# Reshaping a minibinder against holo-[acyl-carrier-protein] synthase

A phenylalanine sat at the heart of this site, on a helical surface fringed with arginines and lysines. The target was holo-[acyl-carrier-protein] synthase from Gammaproteobacteria, and the binder was a 74-residue miniprotein that met it mainly through its strands.

Target sequence: MIVGTGIDLVQISRIEQVYEKRGERFASHVLHAAEFAEYEKSLYKGRLLAKRFAVKEAATKALGTGQARRVLLRHFYIQHDEHGKPLLMADGEADRLCKELGINSMHVSIADENEYAIASVILERSP

Starting binder: MEVLMFDPDDFRAIIEGDDLFILITMNSDGELNARLLADSEDDEEKIEKILKEAKKFVEKLLEEEEEEEEEEEQ

Computed backbone of the complex, before any changes:
């Protein structure tokens, strides 16, 4: 049963502007520690951050912005399965709220084009 | 407080104040919402004050922009 859905569209250059101004300090506010190895390897760190920002905003919207007031972006993180498929993960307040709502499955899709990144998140409660 | 990013199309801003990154968004009723991007060691009362100040800062900037647009159109 679907508990929530969220979508977020981000103009990549706007996140790149913040990254240019604040660098790794901003990155550490967006990224979970588990994502830093990928970030360090990335040639386009600002674009990576824009995509992660979009994912985490979509996830927060799927929880419900009123209920998710204490959910931080870095409470979510992306890992990849052996085929490279992105898997959305949560800890901290995000995980706590998911458990409270009975959410046990999270699905994510990410796309980007020259100017924009878009993310879609579906949260499920399955028996 | 310093504006790091402002997106007029989705109407959101990233503000820096007191070494905190604050995200400002607007709902469909035109109300601003503020939240931290990362954990803070400050107590909750202090965080709420900072978020309230960030909202007022953006509200003031928007009011100034609206006044300028009205003057130019008239």
């Amino acid at each position: 049963m679907i508990v929530g859905t969220g979508i977020d569209l981000v103009q990549i250059s706007r996140i790149e502007q913040v990254y240019e101004k604040r660098g790794e300090r901003f990155a550490s506010h967006v990224l979970h520690a588990a994502e830093f190895a990928e970030y360090e390897k990335s040639l386009y760190k600002g674009r990576l951050l824009a995509k992660r920002f979009a994912v985490k905003e979509a996830a927060t919207k799927a929880l419900g912005t009123g209920q998710a007031r204490r959910v931080l972006l870095r409470h979510f993180y992306i890992q990849h399965d052996e085929h490279g498929k992105p898997l959305l993960m949560a800890d901290g307040e995000a995980d706590r709220l998911c458990k409270e709502l009975g959410i046990n499955s999270m699905h994510v899709s990410i796309a980007d084009e020259n100017e924009y990144a878009i993310a879609s998140v579906i949260l499920e409660r399955s028996p | 407080m310093e504006v790091l990013m402002f997106d007029p199309d989705d109407f959101r801003a990233i503000i820096e104040g007191d070494d905190l990154f604050i995200l400002i968004t607007m709902n469909s009723d035109g109300e601003l919402n503020a939240r931290l991007l990362a954990d803070s060691e400050d107590d909750e009362e202090k965080i709420e004050k900072i978020l309230k100040e960030a909202k007022k800062f953006v509200e003031k900037l928007l009011e100034e922009e609206e006044e300028e647009e009205e003057e130019e159109e008239q």

Every complex described here was modeled, and every binding outcome was a prediction rather than a measurement. Each candidate was compared with the parent sequence, meaning the best design up to that point.

## D7E

Binder Asp7, in the first strand, lay against target Arg14 and formed a salt bridge with it. Given D7E, the candidate was expected to bind less well than the parent sequence. Glu7 still touched Arg14, but the bridge was gone, as was the backbone hydrogen bond from binder Leu4 to target Lys21. The extra methylene probably misplaced the carboxylate.

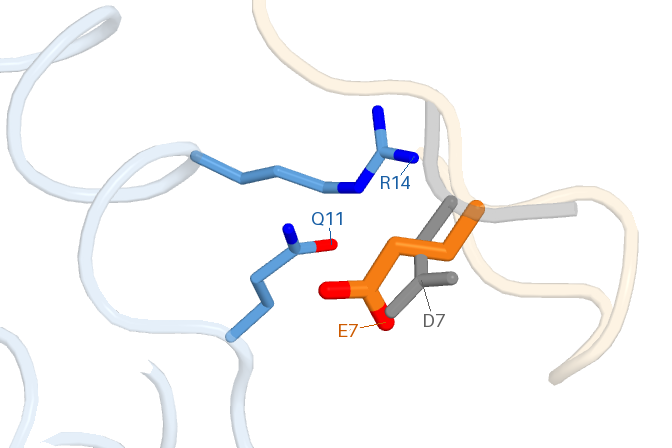
D7E beside target Gln11 and Arg14, with the old side chain gray, the new one orange and target residues blue. Only one of the repeated predictions is pictured each time, with dashes for its possible hydrogen bonds; the discussion ignores those that don't recur across predictions.

## R35Q

Binder Arg35, in the fourth strand, formed a salt bridge with target Glu57. R35Q was predicted to have essentially no effect, and the parent sequence was retained. Gln35 only grazed target Val71, while binder Leu37 gained contact with target Phe26. Either the bridge was worth little or the new packing offset its loss.

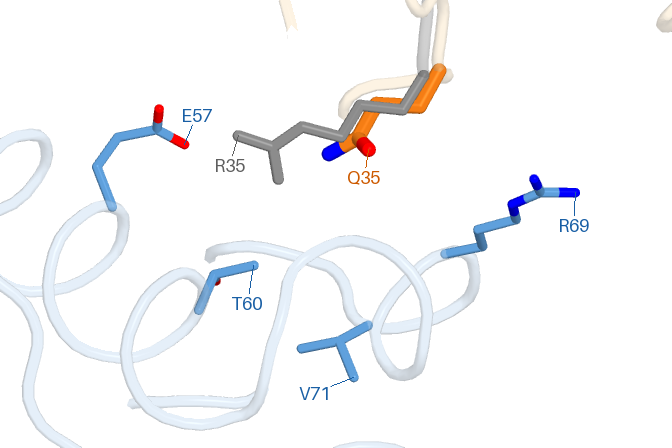
R35Q with target Glu57, Thr60, Arg69 and Val71.

## F21M

Binder Phe21, in the third strand, nestled among target Arg22, Arg25, Phe26 and His29. When binding was computed for F21M, the change helped, and this candidate became the parent sequence. Met21 kept the same neighbors, while binder Val3 gained a backbone hydrogen bond to target Lys21 and binder Leu4 settled against that lysine. A flexible nonpolar side chain may have let the sheet seat more closely than the rigid ring had.

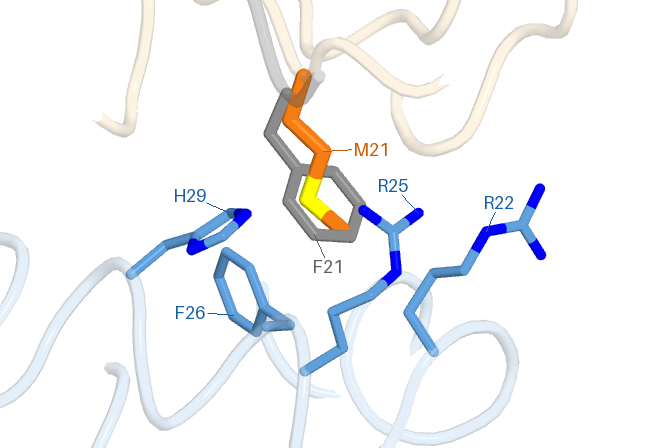
F21M among target Arg22, Arg25, Phe26 and His29.

## I14Q

Binder Ile14, in the second strand, rested on target Phe26 and Phe53. With I14Q, the complex was predicted to form far less readily. No reliable binding arrangement emerged, so the new contacts could not be read. A polar amide was presumably a poor replacement for hydrocarbon against these aromatic rings.

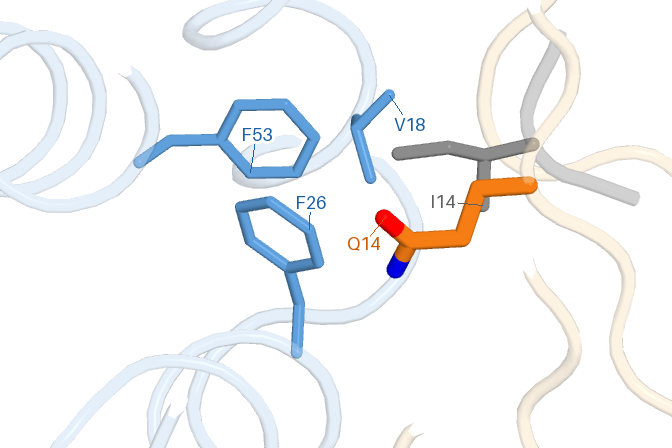
I14Q near target Val18, Phe26 and Phe53.

## D7Y

Binder Asp7 was still paired with target Arg14. Given D7Y, the candidate was expected to fall far short of the parent sequence. Tyr7 leaned on Arg14 and hydrogen-bonded to target Gln17, but could make no salt bridge. Together with D7E, this suggested that the position needed a negative charge at the reach of aspartate.

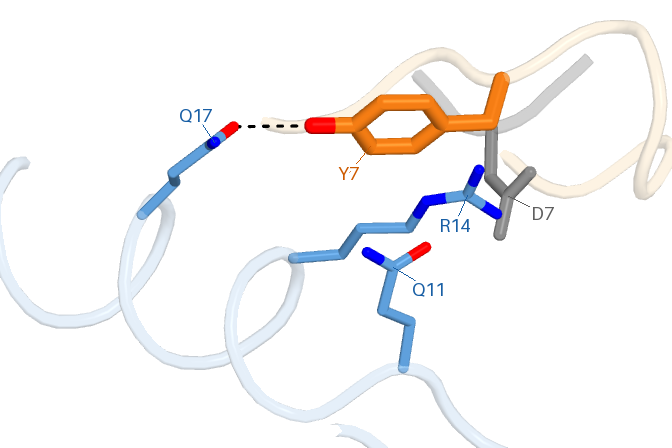
D7Y with target Gln11, Arg14 and Gln17.

## E16Y

Binder Glu16, in the second strand, formed salt bridges with target Arg22 and Arg25. The predicted effect of E16Y was unfavorable. Tyr16 lay against Arg22 and hydrogen-bonded to Arg25, and binder Asp19 took up a salt bridge with Arg25. These contacts apparently did not make up for a carboxylate placed between the arginines.

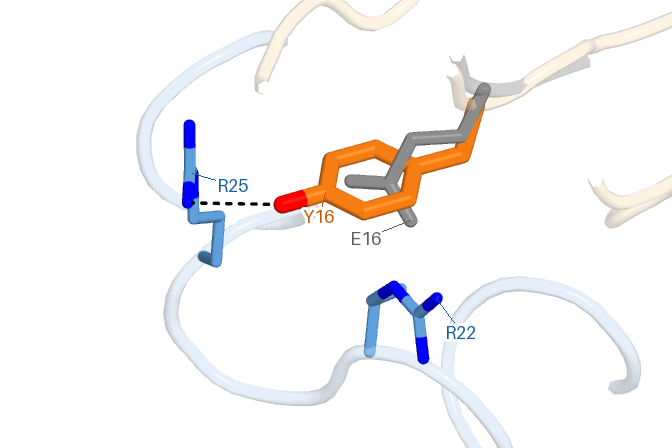
E16Y beside target Arg22 and Arg25.

## L37S

Binder Leu37, in a loop, contacted target His29 and Leu73. In the computed comparison, L37S hurt binding. Ser37 touched and hydrogen-bonded to His29 but did not reach Leu73. Binder Leu23 shifted from target Phe53 to Leu73, and binder Arg12 and Met21 also lost some packing. Removing the nonpolar bulk seemed to unsettle the surrounding interface.

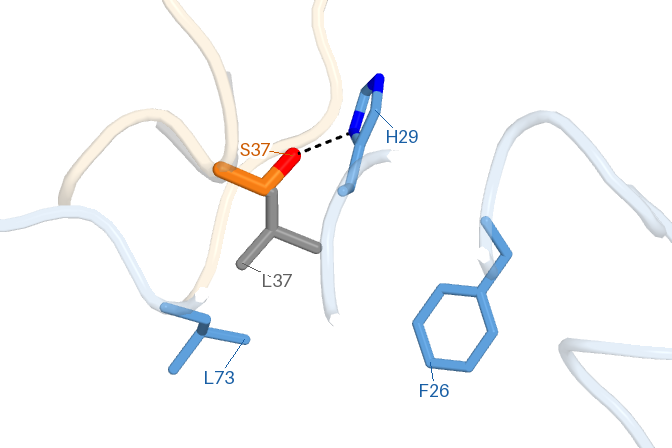
L37S with target Phe26, His29 and Leu73.

## M5D

Binder Met5, in the first strand, lay across target Arg14 and Val18. After M5D, the modeled complex formed less readily. Asp5 touched both residues and made a salt bridge with Arg14, but binder Asp7 lost its hold on that arginine, and binder Val3 lost its hydrogen bond to target Lys21. The new acid probably just displaced an existing partner while putting charge beside a valine.

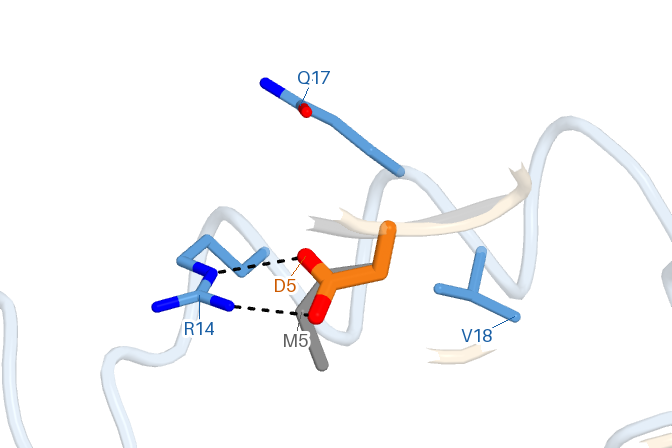
M5D near target Arg14, Gln17 and Val18.

## E2Y

Binder Glu2, near the start of the first strand, formed a salt bridge with target Arg22. Given E2Y, the candidate was expected to roughly match the parent sequence, which stayed in place. Tyr2 rested against Arg22 instead. Ring packing may have been a fair exchange here, particularly as binder Glu16 also supplied a countercharge for that arginine.

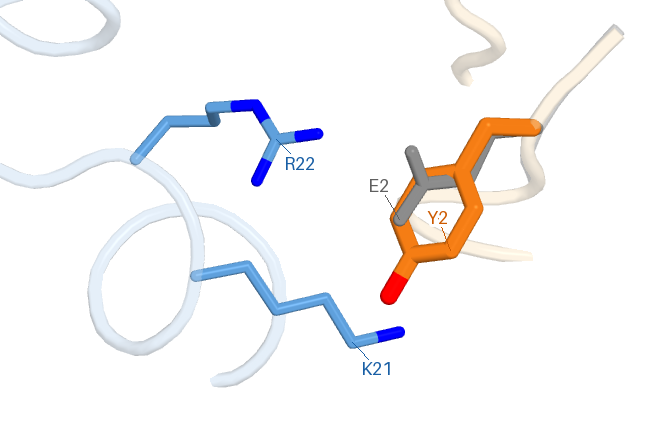
E2Y beside target Lys21 and Arg22.

## L37V

Binder Leu37 spanned target His29 and Leu73 in the parent sequence. L37V was predicted to be unfavorable. Val37 touched only His29, and binder Met21 lost contact with target Arg22 and Arg25, although binder Glu48 gained a salt bridge to target Arg69. Since valine, like serine, missed Leu73, length probably mattered as well as nonpolar character.

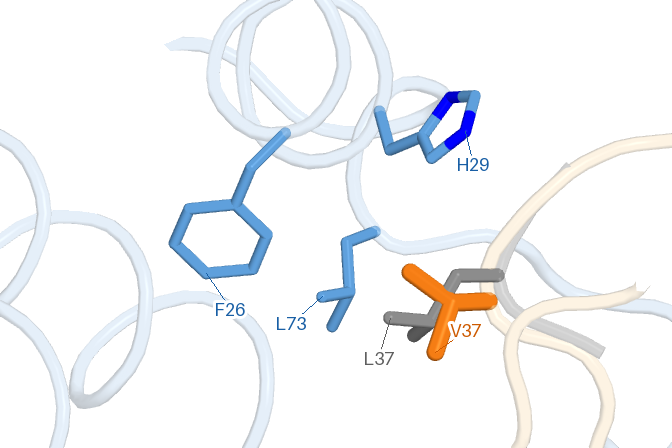
L37V with target Phe26, His29 and Leu73.

## D10V

Binder Asp10, in a loop, only brushed target Leu9. Binding was modeled for D10V, and the change weakened it. Val10 was just as peripheral, but binder Arg12 now sat near the like charge of target Lys61. The direct contacts offered little explanation; valine may have suited the loop's shape less well.

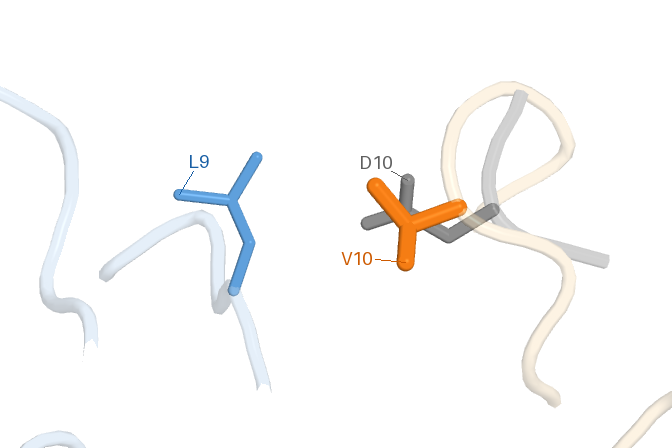
D10V near target Leu9.

## L4Q

Binder Leu4, in the first strand, fitted against target Val18, Lys21 and Arg22, and its backbone hydrogen-bonded to Lys21. Upon L4Q, complex formation was predicted to be much poorer. The modeling found no trustworthy placement for the binder. Leucine had probably anchored the strand by covering the valine and the hydrocarbon stems of the basic residues, a job ill suited to an amide.

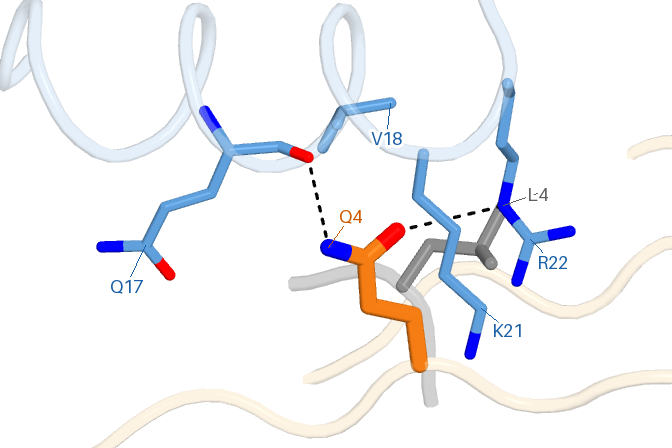
L4Q among target Gln17, Val18, Lys21 and Arg22.

## M21Q

Binder Met21 occupied the space lined by target Arg22, Arg25, Phe26 and His29. Given M21Q, the candidate was expected to bind far worse than the parent sequence. Again, no dependable complex emerged. Glutamine resembles methionine in size and flexibility, so polarity was the likely problem at a position that had accommodated both phenylalanine and methionine.

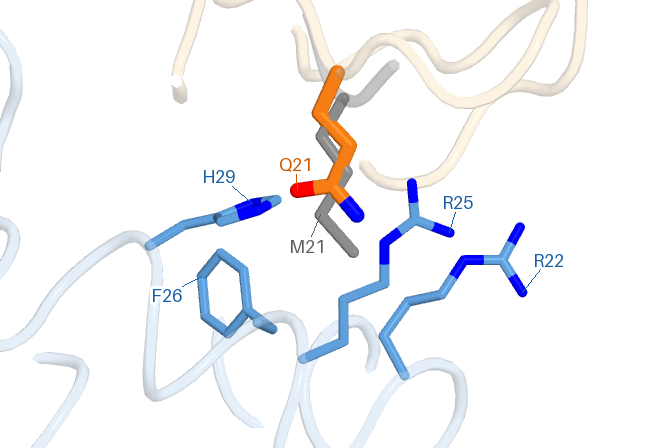
M21Q among target Arg22, Arg25, Phe26 and His29.

## R12N

Binder Arg12, in the second strand, formed a salt bridge with target Asp8, hydrogen-bonded to the backbone of target Leu9 and lay on target Phe53. The computed effect of R12N was unfavorable. Asn12 made no lasting contact with the target, presumably because it had neither the length nor the charge to reach those partners.

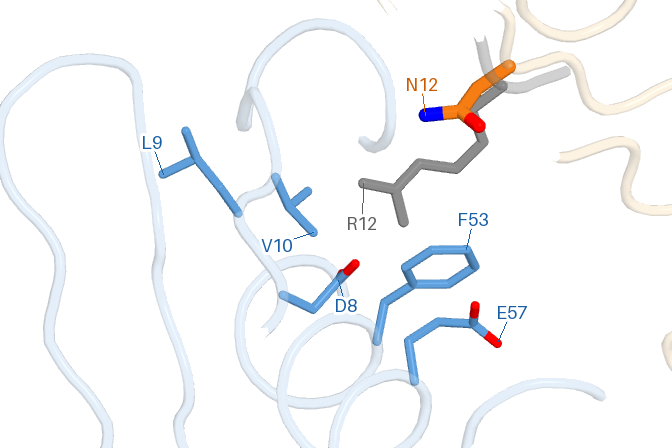
R12N with target Asp8, Leu9, Val10, Phe53 and Glu57.

## N33V

Binder Asn33, in the fourth strand, had no persistent contact with the target. N33V helped predicted binding, and the candidate became the parent sequence. Val33 also stayed clear of the target. Elsewhere, binder Glu48 formed a salt bridge with target Arg69, and binder Arg12 approached target Lys61. Each of these had also appeared in a poorer candidate, so contacts did not clearly explain the gain. Valine favors strands and may have steadied the sheet.

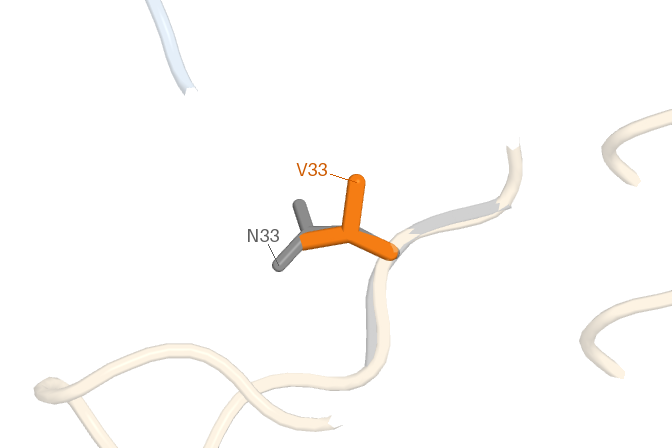
N33V, with no target residue close enough to be drawn.

## E16H

Binder Glu16 still bridged target Arg22 and Arg25. With E16H, the modeled complex formed less readily. His16 touched and hydrogen-bonded to Arg22, and binder Asp19 again paired with Arg25. As with tyrosine, a largely neutral ring seemed an inadequate substitute for the acid.

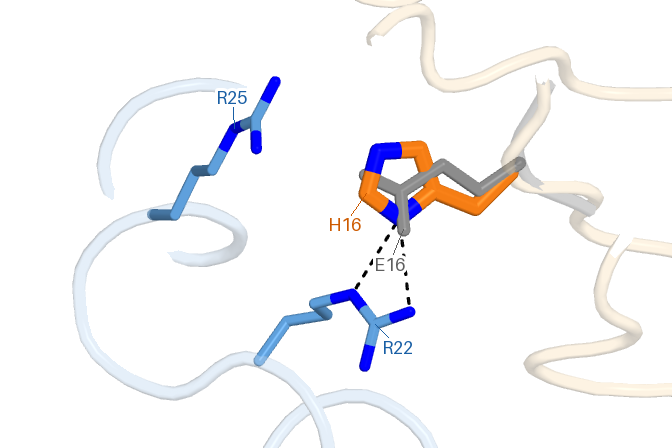
E16H beside target Arg22 and Arg25.

## The resulting design

The best design carried F21M+N33V. It was predicted to bind far better than the starting binder, and its interface was modeled with confidence.

Final binder: MEVLMFDPDDFRAIIEGDDLMILITMNSDGELVARLLADSEDDEEKIEKILKEAKKFVEKLLEEEEEEEEEEEQ

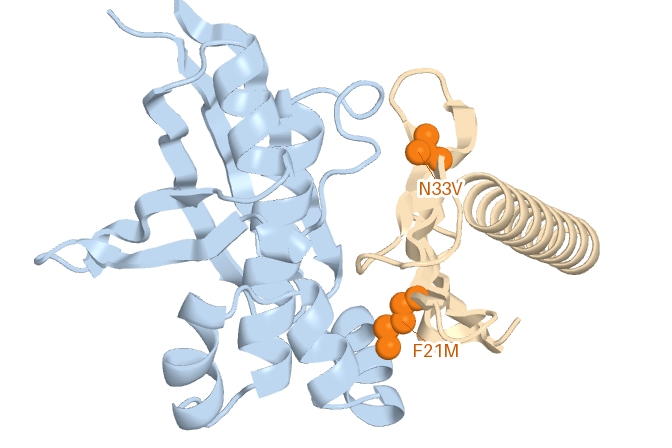
The whole final complex, with the target pale blue, the binder pale orange and the side chains that differ from the start as orange spheres.

## What this target wants from a binder

The predictions favored a nonpolar center. Binder Leu4, Ile14 and Met21 covered the surface around target Val18 and Phe26, and glutamine at any of these positions was severely penalized. Methionine was preferred to phenylalanine at binder position 21. Binder position 37 favored a nonpolar side chain long enough to reach target Leu73, and binder position 5 did better with methionine than with aspartate.

Around that center, the models favored precisely placed charges: binder Asp7 for target Arg14, binder Glu16 for target Arg22 and Arg25, and binder Arg12 for target Asp8. The salt bridges from binder Glu2 and Arg35 were each replaceable. With little or no direct contact, valine was preferred at binder position 33 and aspartate at position 10, perhaps for the sake of the fold.

The predictions argued against putting polar groups in the center, shortening side chains that reached distant partners, trading the key acids for rings, and adding an acid that competed for the already paired target Arg14.